# Designing a minibinder for an archaeal DUF835 protein

The target is an archaeal DUF835 domain-containing protein, or one domain of it: MKLTQGKFYLFEERVPLRTHQVLRKELDKGRKTLYISKNPPRLLRTQLDFDETRLSTMWLSARPSPECIPPMNLNIFEKNIMDFLEENHDGIVVLNGLDVLEMWNGFRPVLDVLARTQERVNSNGSNLLISLDPHNHYPEKLVKLEDISDEVISSYA

The starting binder was: MKTYTFEEKMKIAAELFEQLRPNLNPEGFKDLQEEAKKEIPGVSSRREIAKLVASLYQRILARQQ

Structure prediction before any mutation:
């Protein structure tokens, strides 16, 4: 599939397979990416096998490390995203770990950050890609996530 | 309006403890669990529990360093 710039895509999938297929094509075009993941970034870099100058990875972990975003601090999470989007106006933000953020911060504050990110992405021609397993989210919360997204891509049959 | 029992609060906290376990030595992890047990009756929501656990974690992590 082909990304339309300026859009928030919600990928409903058990693992981020389709998200990575799409991301690989965009990285090949030279687009820069901030990938925020609940999984350690070493595994991610192996799976994508891509140039680190275009792919910045951050780990959602309370580990006190410069490569980590503490999942209980939404201010740091949002700042990293907004700083990246300010510097890279056609950039791509990828999130795999919405469930971790929700666990620490509650659904509403996380939804508010995502809505602000969607507005920034829409206005500056960048992209937000979120990969999640819909079975890990209550249906009423999933509907709200889908409502703020521009497109929902589901891998379920 | 959901009211959690002590046991339910500790179950919620335990999910968060497991995310923090790799960053604490065994004594620090034990302290986290014991300090949370003492304070958790004074909080009532999932959000308050998460804030409590995060605060305790930061204090305990600082003591290890």
């Amino acid at each position: 599939m082909k990304l339309t710039q300026g859009k928030f895509y919600l990928f409903e999938e058990r693992v981020p397979l389709r998200t990575h297929q799409v991301l690989r094509k965009e990285l090949d075009k030279g687009r820069k990416t901030l990938y925020i993941s609940k999984n350690p970034p070493r595994l991610l870099r192996t799976q994508l096998d891509f140039d680190e100058t275009r792919l910045s990875t951050m780990w959602l972990s309370a580990r006190p490390s410069p490569e980590c975003i503490p999942p209980m601090n939404l201010n740091i999470f949002e700042k990293n995203i907004m700083d990246f989007l300010e510097e890279n106006h056609d950039g791509i933000v990828v999130l795999n770990g919405l469930d971790v953020l929700e666990m620490w911060n509650g659904f509403r504050p996380v939804l508010d950050v995502l809505a602000r990110t969607q507005e920034r992405v829409n206005s500056n021609g960048s992209n937000l890609l979120i990969s999640l397993d819909p079975h890990n989210h209550y249906p009423e919360k999933l509907v709200k996530l889908e409502d703020i997204s521009d497109e929902v891509i589901s891998s379920y049959a | 309006m959901k009211t959690y029992t002590f046991e339910e609060k500790m179950k919620i906290a335990a999910e968060l403890f497991e995310q923090l376990r790799p960053n604490l030595n065994p004594e620090g992890f034990k302290d986290l669990q014991e300090e949370a047990k003492k304070e958790i009756p004074g909080v009532s929501s999932r959000r308050e529990i998460a804030k409590l656990v995060a605060s305790l974690y930061q204090r305990i992590l600082a003591r290890q360093q």

Every structure and binding outcome here comes from prediction, and nothing was measured.

## Helix 1 and the target's Met103 and Trp104

The first mutant carried Q19F, replacing a binder glutamine in helix 1 that hydrogen-bonded to the target's Trp104. The predicted effect was positive, and this became the running best. Phe19 packed against the target's Ser61, Pro71, Val100, Met103 and Trp104. Covering this largely nonpolar patch with a ring probably outweighed the lost hydrogen bond.

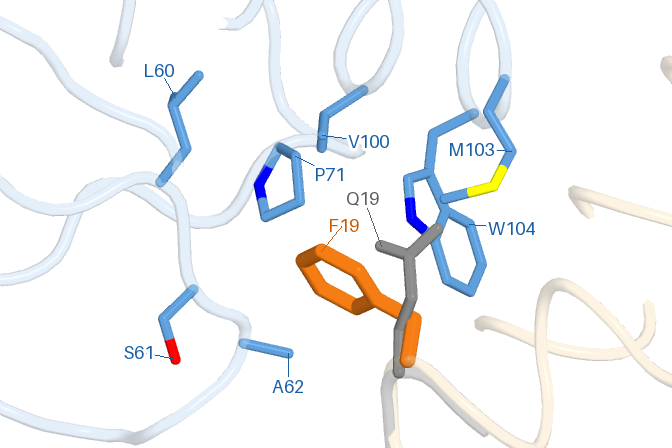
Q19F near the target's Pro71, Val100, Met103 and Trp104, with the old side chain gray, the new one orange and target residues blue. These views use one predicted model apiece and draw its polar contacts as dashes; the discussion ignores those that don't recur across predictions.

Next, L16I altered a binder leucine resting on the target's Met103 and Trp104. The result was a large predicted loss, with no reliable binding pose. Isoleucine is equally large but branches closer to the backbone, which suggests that shape mattered here as well as hydrophobicity.

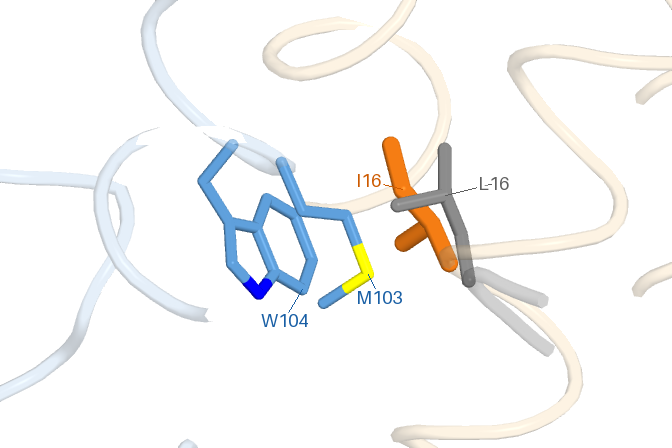
L16I beside the target's Met103 and Trp104.

## Where helices 1 and 3 meet the target

E15F+F19S+N23W+A50V replaced Phe19 along with Glu15, which grazed the target's Met103, Asn23, which lay against its Arg63, and helix 3's Ala50, which lay against its Trp104. The mutant was predicted to destabilize the complex greatly. Trp23 spread over the target's Ala62, Arg63 and Pro64, and Val50 still met Trp104. However, Phe15 found no lasting contact, Ser19 only brushed Trp104, and the binder's Val53 stopped packing there. Losing the ring at 19 plausibly contributed.

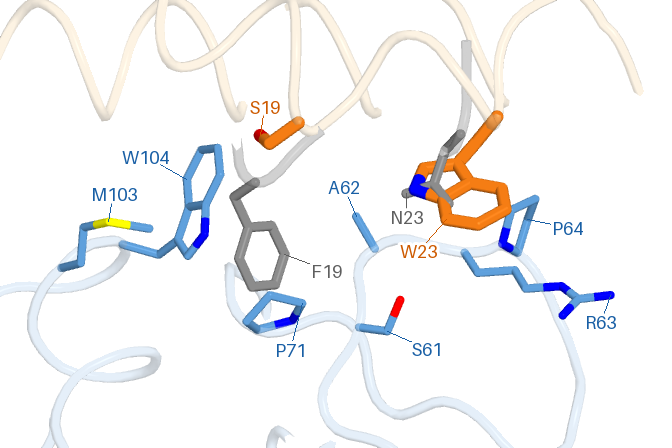
F19S and N23W near the target's Ala62, Arg63, Pro64 and Trp104.

In N23I+A50L+V53A+A54P, the outgoing Asn23 had touched the target's Arg63, the other three its Trp104, and Ala54 also its Met72. The predicted effect was strongly negative, and the binder could not be placed reliably. Proline may have distorted helix 3, since it lacks the backbone NH that a helix uses, but any of the substitutions could have been responsible.

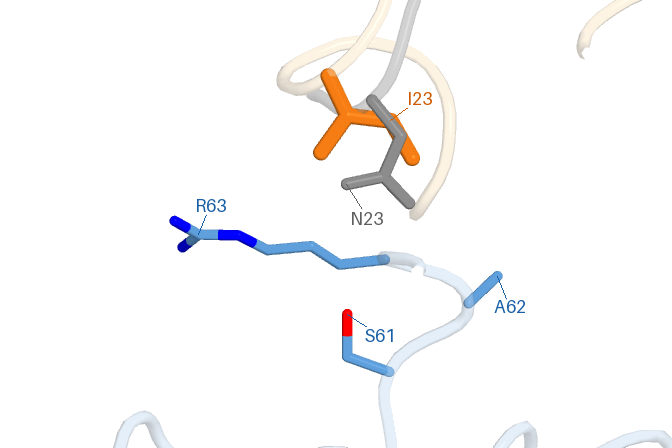
N23I overlaid on the earlier pose, near the target's Ser61, Ala62 and Arg63.

F19L+L61V changed the binder's ring on the nonpolar patch and a helix 3 leucine that contacted the target's Pro64. A large loss was predicted, and the pose became uncertain. Both side chains shrank, perhaps loosening separate parts of the interface at once.

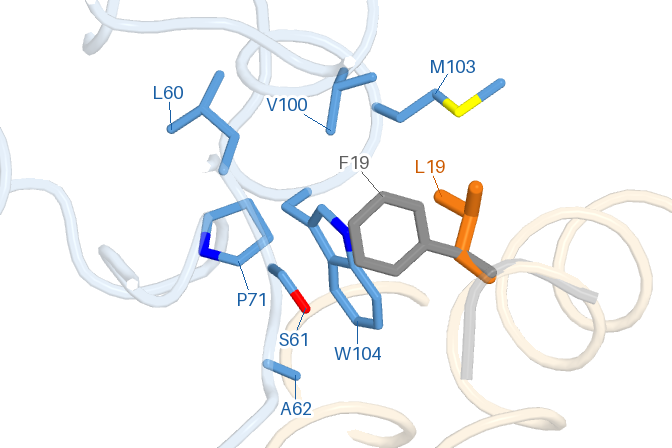
F19L near the target's Pro71, Val100, Met103 and Trp104.

E15I+L16Q targeted neighbors in helix 1: Glu15, at the edge of the target's Met103, and Leu16, against Met103 and Trp104. This was predicted to be severely destabilizing, and no dependable pose emerged. A polar amide probably suited those nonpolar side chains poorly, although Gln16 was not tested alone.

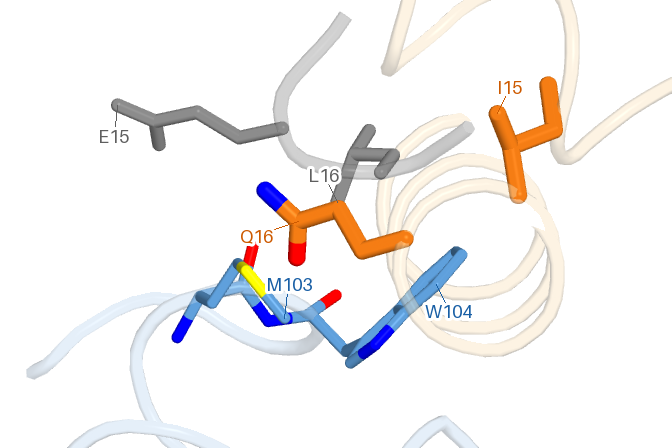
E15I and L16Q overlaid on the earlier pose, beside the target's Met103 and Trp104.

## The rim near the target's Asn105 and Gly106

The next mutant was E15P+R46H+R47Q+A54Y. Beforehand, Glu15 skimmed the target's Met103, Arg46 had no stable contact, Arg47 skimmed its Asn105 and Pro109, and Ala54 sat against its Met72 and Trp104. The combination gave a predicted gain and became the running best.

Pro15 now packed on the target's Met103, while His46 hydrogen-bonded to that residue's backbone and lay against Gly106. Gln47 and Tyr54 kept their predecessors' partners, and Val53's contact with Trp104 faded. The new contacts at 15 and 46 could explain the gain, but no substitution can be credited individually.

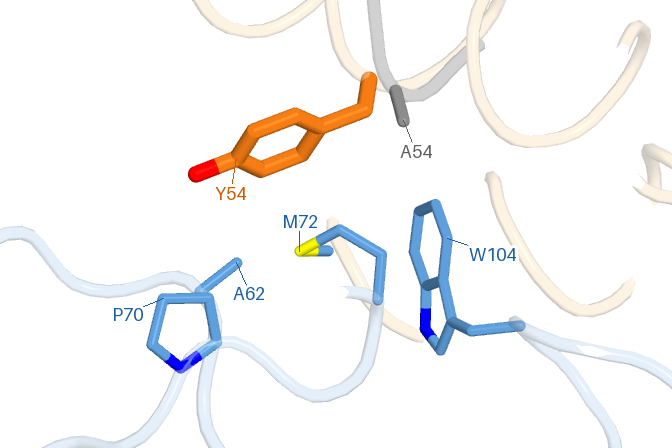
A54Y near the target's Pro70, Met72 and Trp104.

P15A+L20F+A50G+V53T replaced the proline on the target's Met103 and three binder residues around its Trp104, where Leu20 and Ala50 packed and Val53 made slight contact. The predicted loss was large, leaving no trustworthy pose. The larger ring at 20 may have crowded Trp104, though the cause could not be separated.

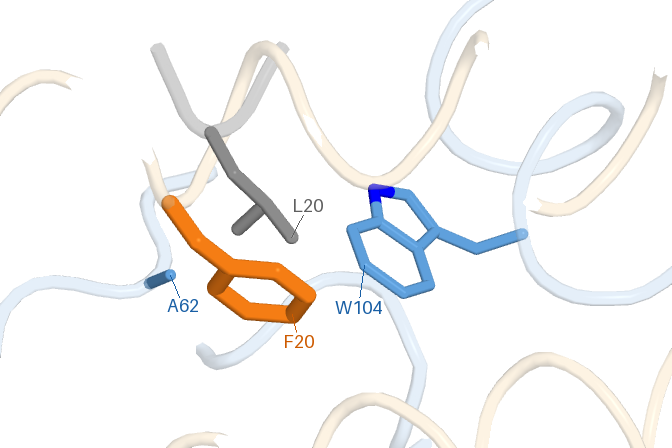
L20F beside the target's Ala62 and Trp104.

H46Y+A50G+V53Y+L61V ran along helix 3, changing the histidine bonded to the target's Met103 backbone, two residues beside its Trp104 and the leucine on its Pro64. The predicted effect was sharply negative. Without a reliable pose, a lost hydrogen bond at 46 or excess bulk at 53 remained only guesses.

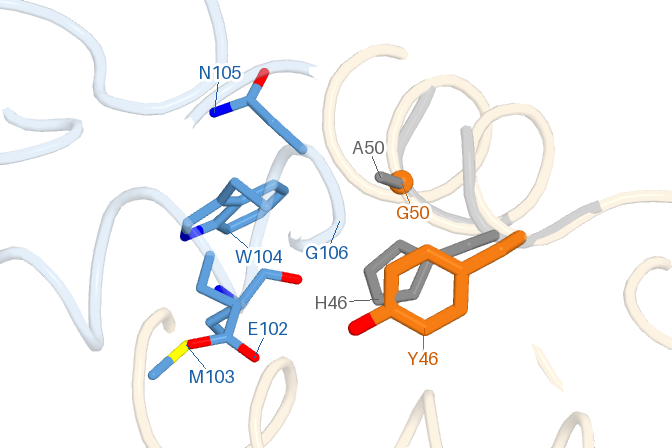
H46Y and A50G overlaid on the earlier pose, near the target's Met103, Trp104 and Gly106.

H46W changed only the binder histidine that bonded to the target's Met103 backbone and touched Gly106. The predicted effect was about neutral, so His46 stayed. Trp46 preserved both interactions. Both rings carry an NH donor, which may have mattered more than their size.

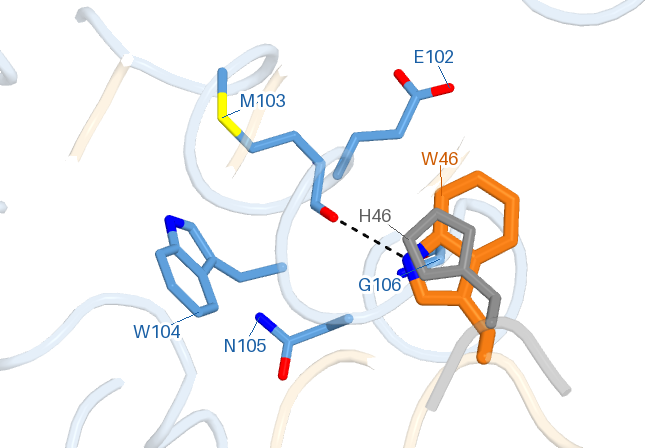
H46W beside the target's Met103, Asn105 and Gly106.

L16Y+N23Q+Q47K+A50I replaced Leu16 and Ala50, both against the target's Trp104, along with Asn23, now only grazing its Ala62 and Arg63, and Gln47, grazing its Asn105 and Pro109. It was predicted to destabilize the complex markedly, and the binder's position was unresolved. Enlarging both 16 and 50 may have left too little room for Trp104.

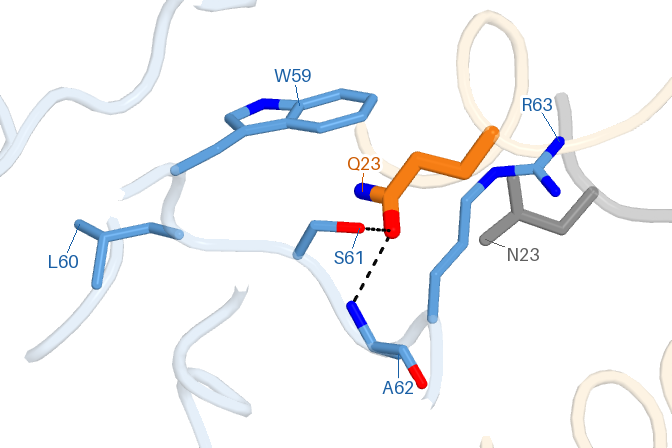
N23Q near the target's Ser61, Ala62 and Arg63.

## The side chains surrounding the target's Trp104

F19L was then made alone, removing the ring that spanned the target's Ser61, Pro71, Val100, Met103 and Trp104. A clear loss was predicted. Leu19 kept Val100, Met103 and Trp104 but missed Ser61 and Pro71, suggesting that phenylalanine's reach mattered. The loss was milder than with F19L+L61V, which casts suspicion on Val61, although the two mutants had different parents.

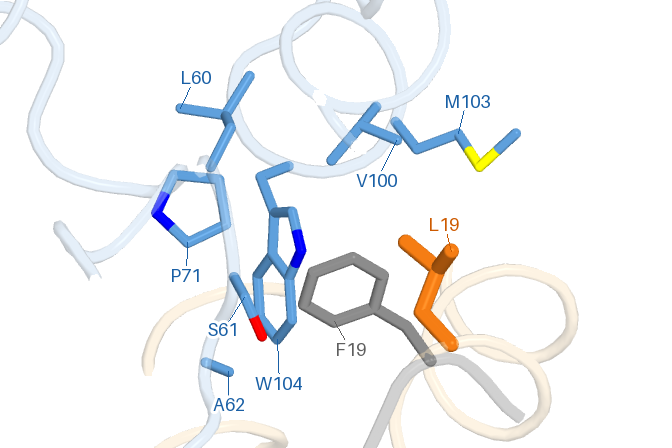
F19L among the target's Ser61, Pro71, Val100, Met103 and Trp104.

A50F put a ring where the binder's alanine had met the target's Trp104. The predicted effect was strongly negative, with no credible pose. The space probably could not hold a large side chain, consistent with the mutants carrying Val, Leu or Ile here.

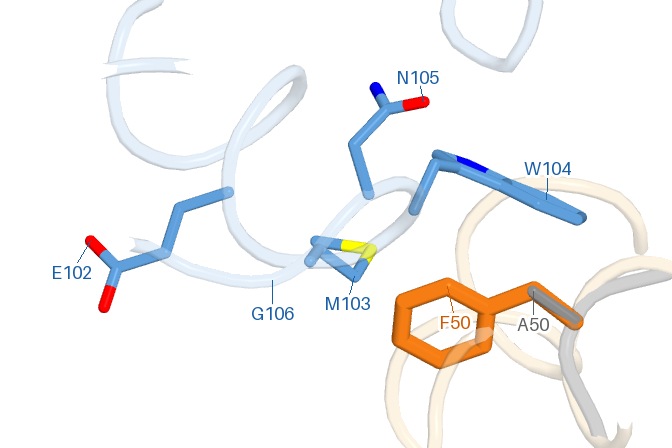
A50F overlaid on the earlier pose, near the target's Met103, Trp104 and Asn105.

V53R replaced a binder valine that only lightly touched the target's Trp104. It brought a large predicted loss and no settled pose. So slight a contact does not explain this; the long, charged arginine may have disrupted the binder's own packing or intruded on the interface.

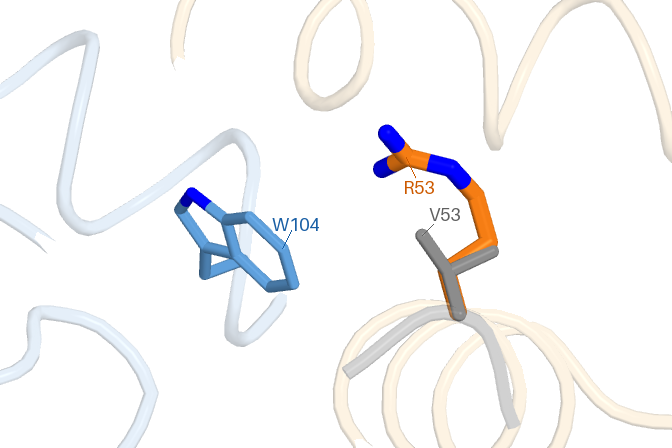
V53R overlaid on the earlier pose, beside the target's Trp104.

L16A shortened the binder leucine lying on the target's Met103 and Trp104. This was predicted to destabilize the complex considerably. Ala16 retained only Trp104. Elsewhere, Gln47 packed against the target's Asn105, but His46 lost both its hydrogen bond and its Gly106 contact. Leu16 therefore seemed to help seat the whole binder, including helix 3.

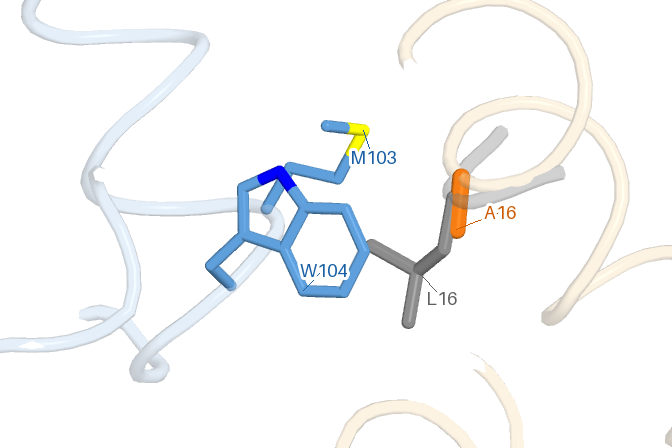
L16A beside the target's Met103 and Trp104.

## The target's Ala62–Pro64 loop and binder position 50

N23L+A50G exchanged the asparagine skimming the target's Ala62 and Arg63 and the alanine against its Trp104. The predicted gain was large, and this mutant became the running best. Leu23 packed on Ala62 and Arg63, whereas Gly50 only brushed Met72 and Trp104. The binder's Gln47, Val53 and Tyr54 gained packing with the target's Pro109, Trp104 and Pro70, respectively.

Leucine probably suited the loop's nonpolar atoms, and glycine may have let helix 3 settle closer. Neither was tested alone, and A50G had also appeared in two mutants with large predicted losses, so it did not guarantee a gain.

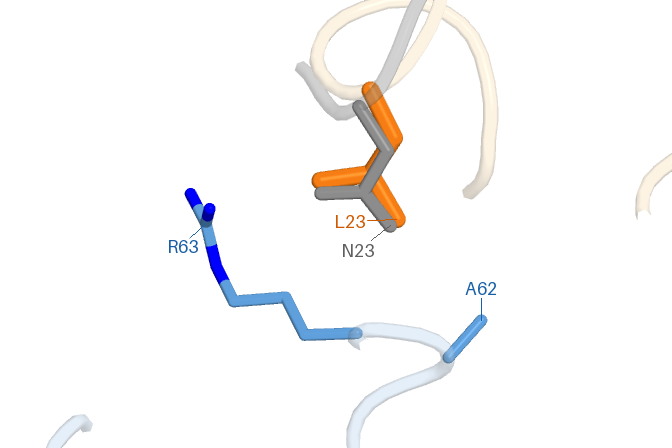
N23L beside the target's Ala62 and Arg63.

L20V+L23F+H46L+G50W altered Leu20 on the target's Trp104, Leu23 on its loop, His46 at its Met103 backbone, and Gly50 near its Met72 and Trp104. The predicted effect was heavily negative, and no reliable pose remained. Leucine's side chain cannot hydrogen-bond, and tryptophan probably overfilled position 50, but their shares are unknown.

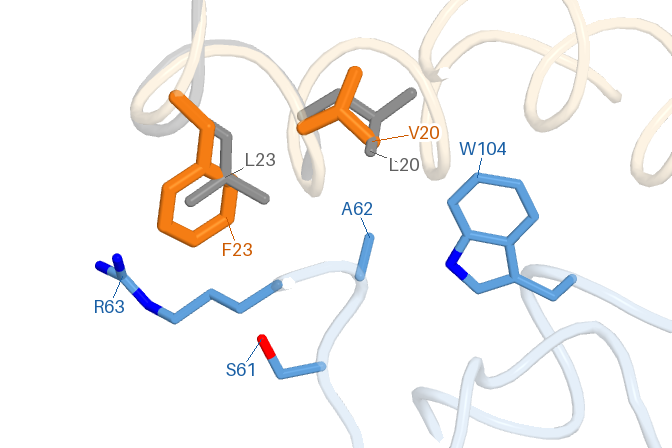
L20V and L23F overlaid on the earlier pose, near the target's Ala62, Arg63 and Trp104.

G50W+L61V replaced the glycine close to the target's Met72 and Trp104 and the leucine on its Pro64. A large loss was predicted, with the pose again uncertain. Crowding at 50 would match A50F, although Val61 may also have contributed.

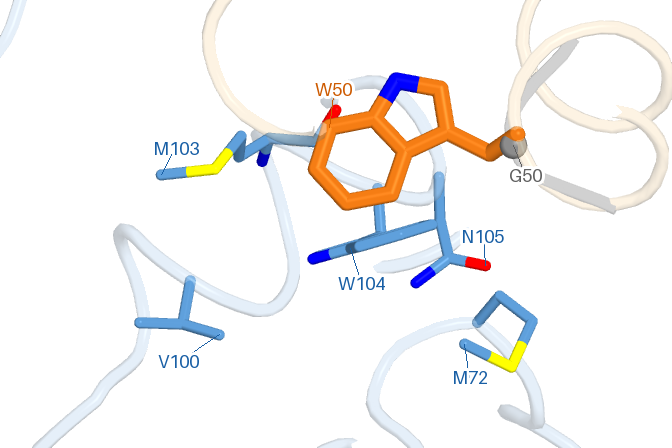
G50W overlaid on the earlier pose, near the target's Met72, Met103 and Trp104.

## The whole interface

The best design overall carried E15P+Q19F+N23L+R46H+R47Q+A50G+A54Y, giving a large predicted gain over the start and a confidently modelled interface.

Its sequence was: MKTYTFEEKMKIAAPLFEFLRPLLNPEGFKDLQEEAKKEIPGVSSHQEIGKLVYSLYQRILARQQ

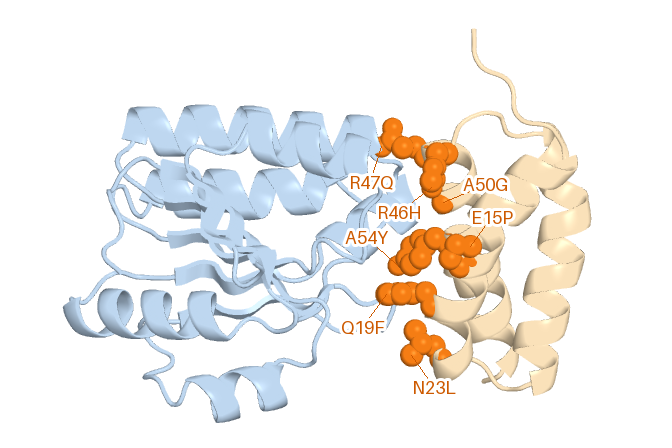
The final complex, with the target pale blue, the binder pale orange and the side chains that differ from the start as orange spheres.

The predictions favor a close, nonpolar fit around the target's Met103 and Trp104. The best-supported binder residues were Leu16, whose exact shape seemed important, and Phe19, whose ring also reached the target's Ser61 and Pro71. Pro15, Leu20 and Val53 completed this packing, with glycine or alanine leaving room at 50.

Around that center, the predictions favor His or Trp at binder position 46, hydrogen-bonded to the target's Met103 backbone. The best design also placed Leu23 on the target's Ala62 and Arg63, Gln47 on Asn105 and Pro109, Tyr54 on Pro70 and Met72, and Leu61 on Pro64, though none was tested alone. The binder's Tyr57, never varied, hydrogen-bonded to the target's Ala62 backbone.

The predictions argue against replacing Leu16, shrinking Phe19, adding bulk at 50 or putting arginine at 53. Valine at 61 also merits caution, since every mutant containing it showed a large predicted loss, though always alongside other substitutions.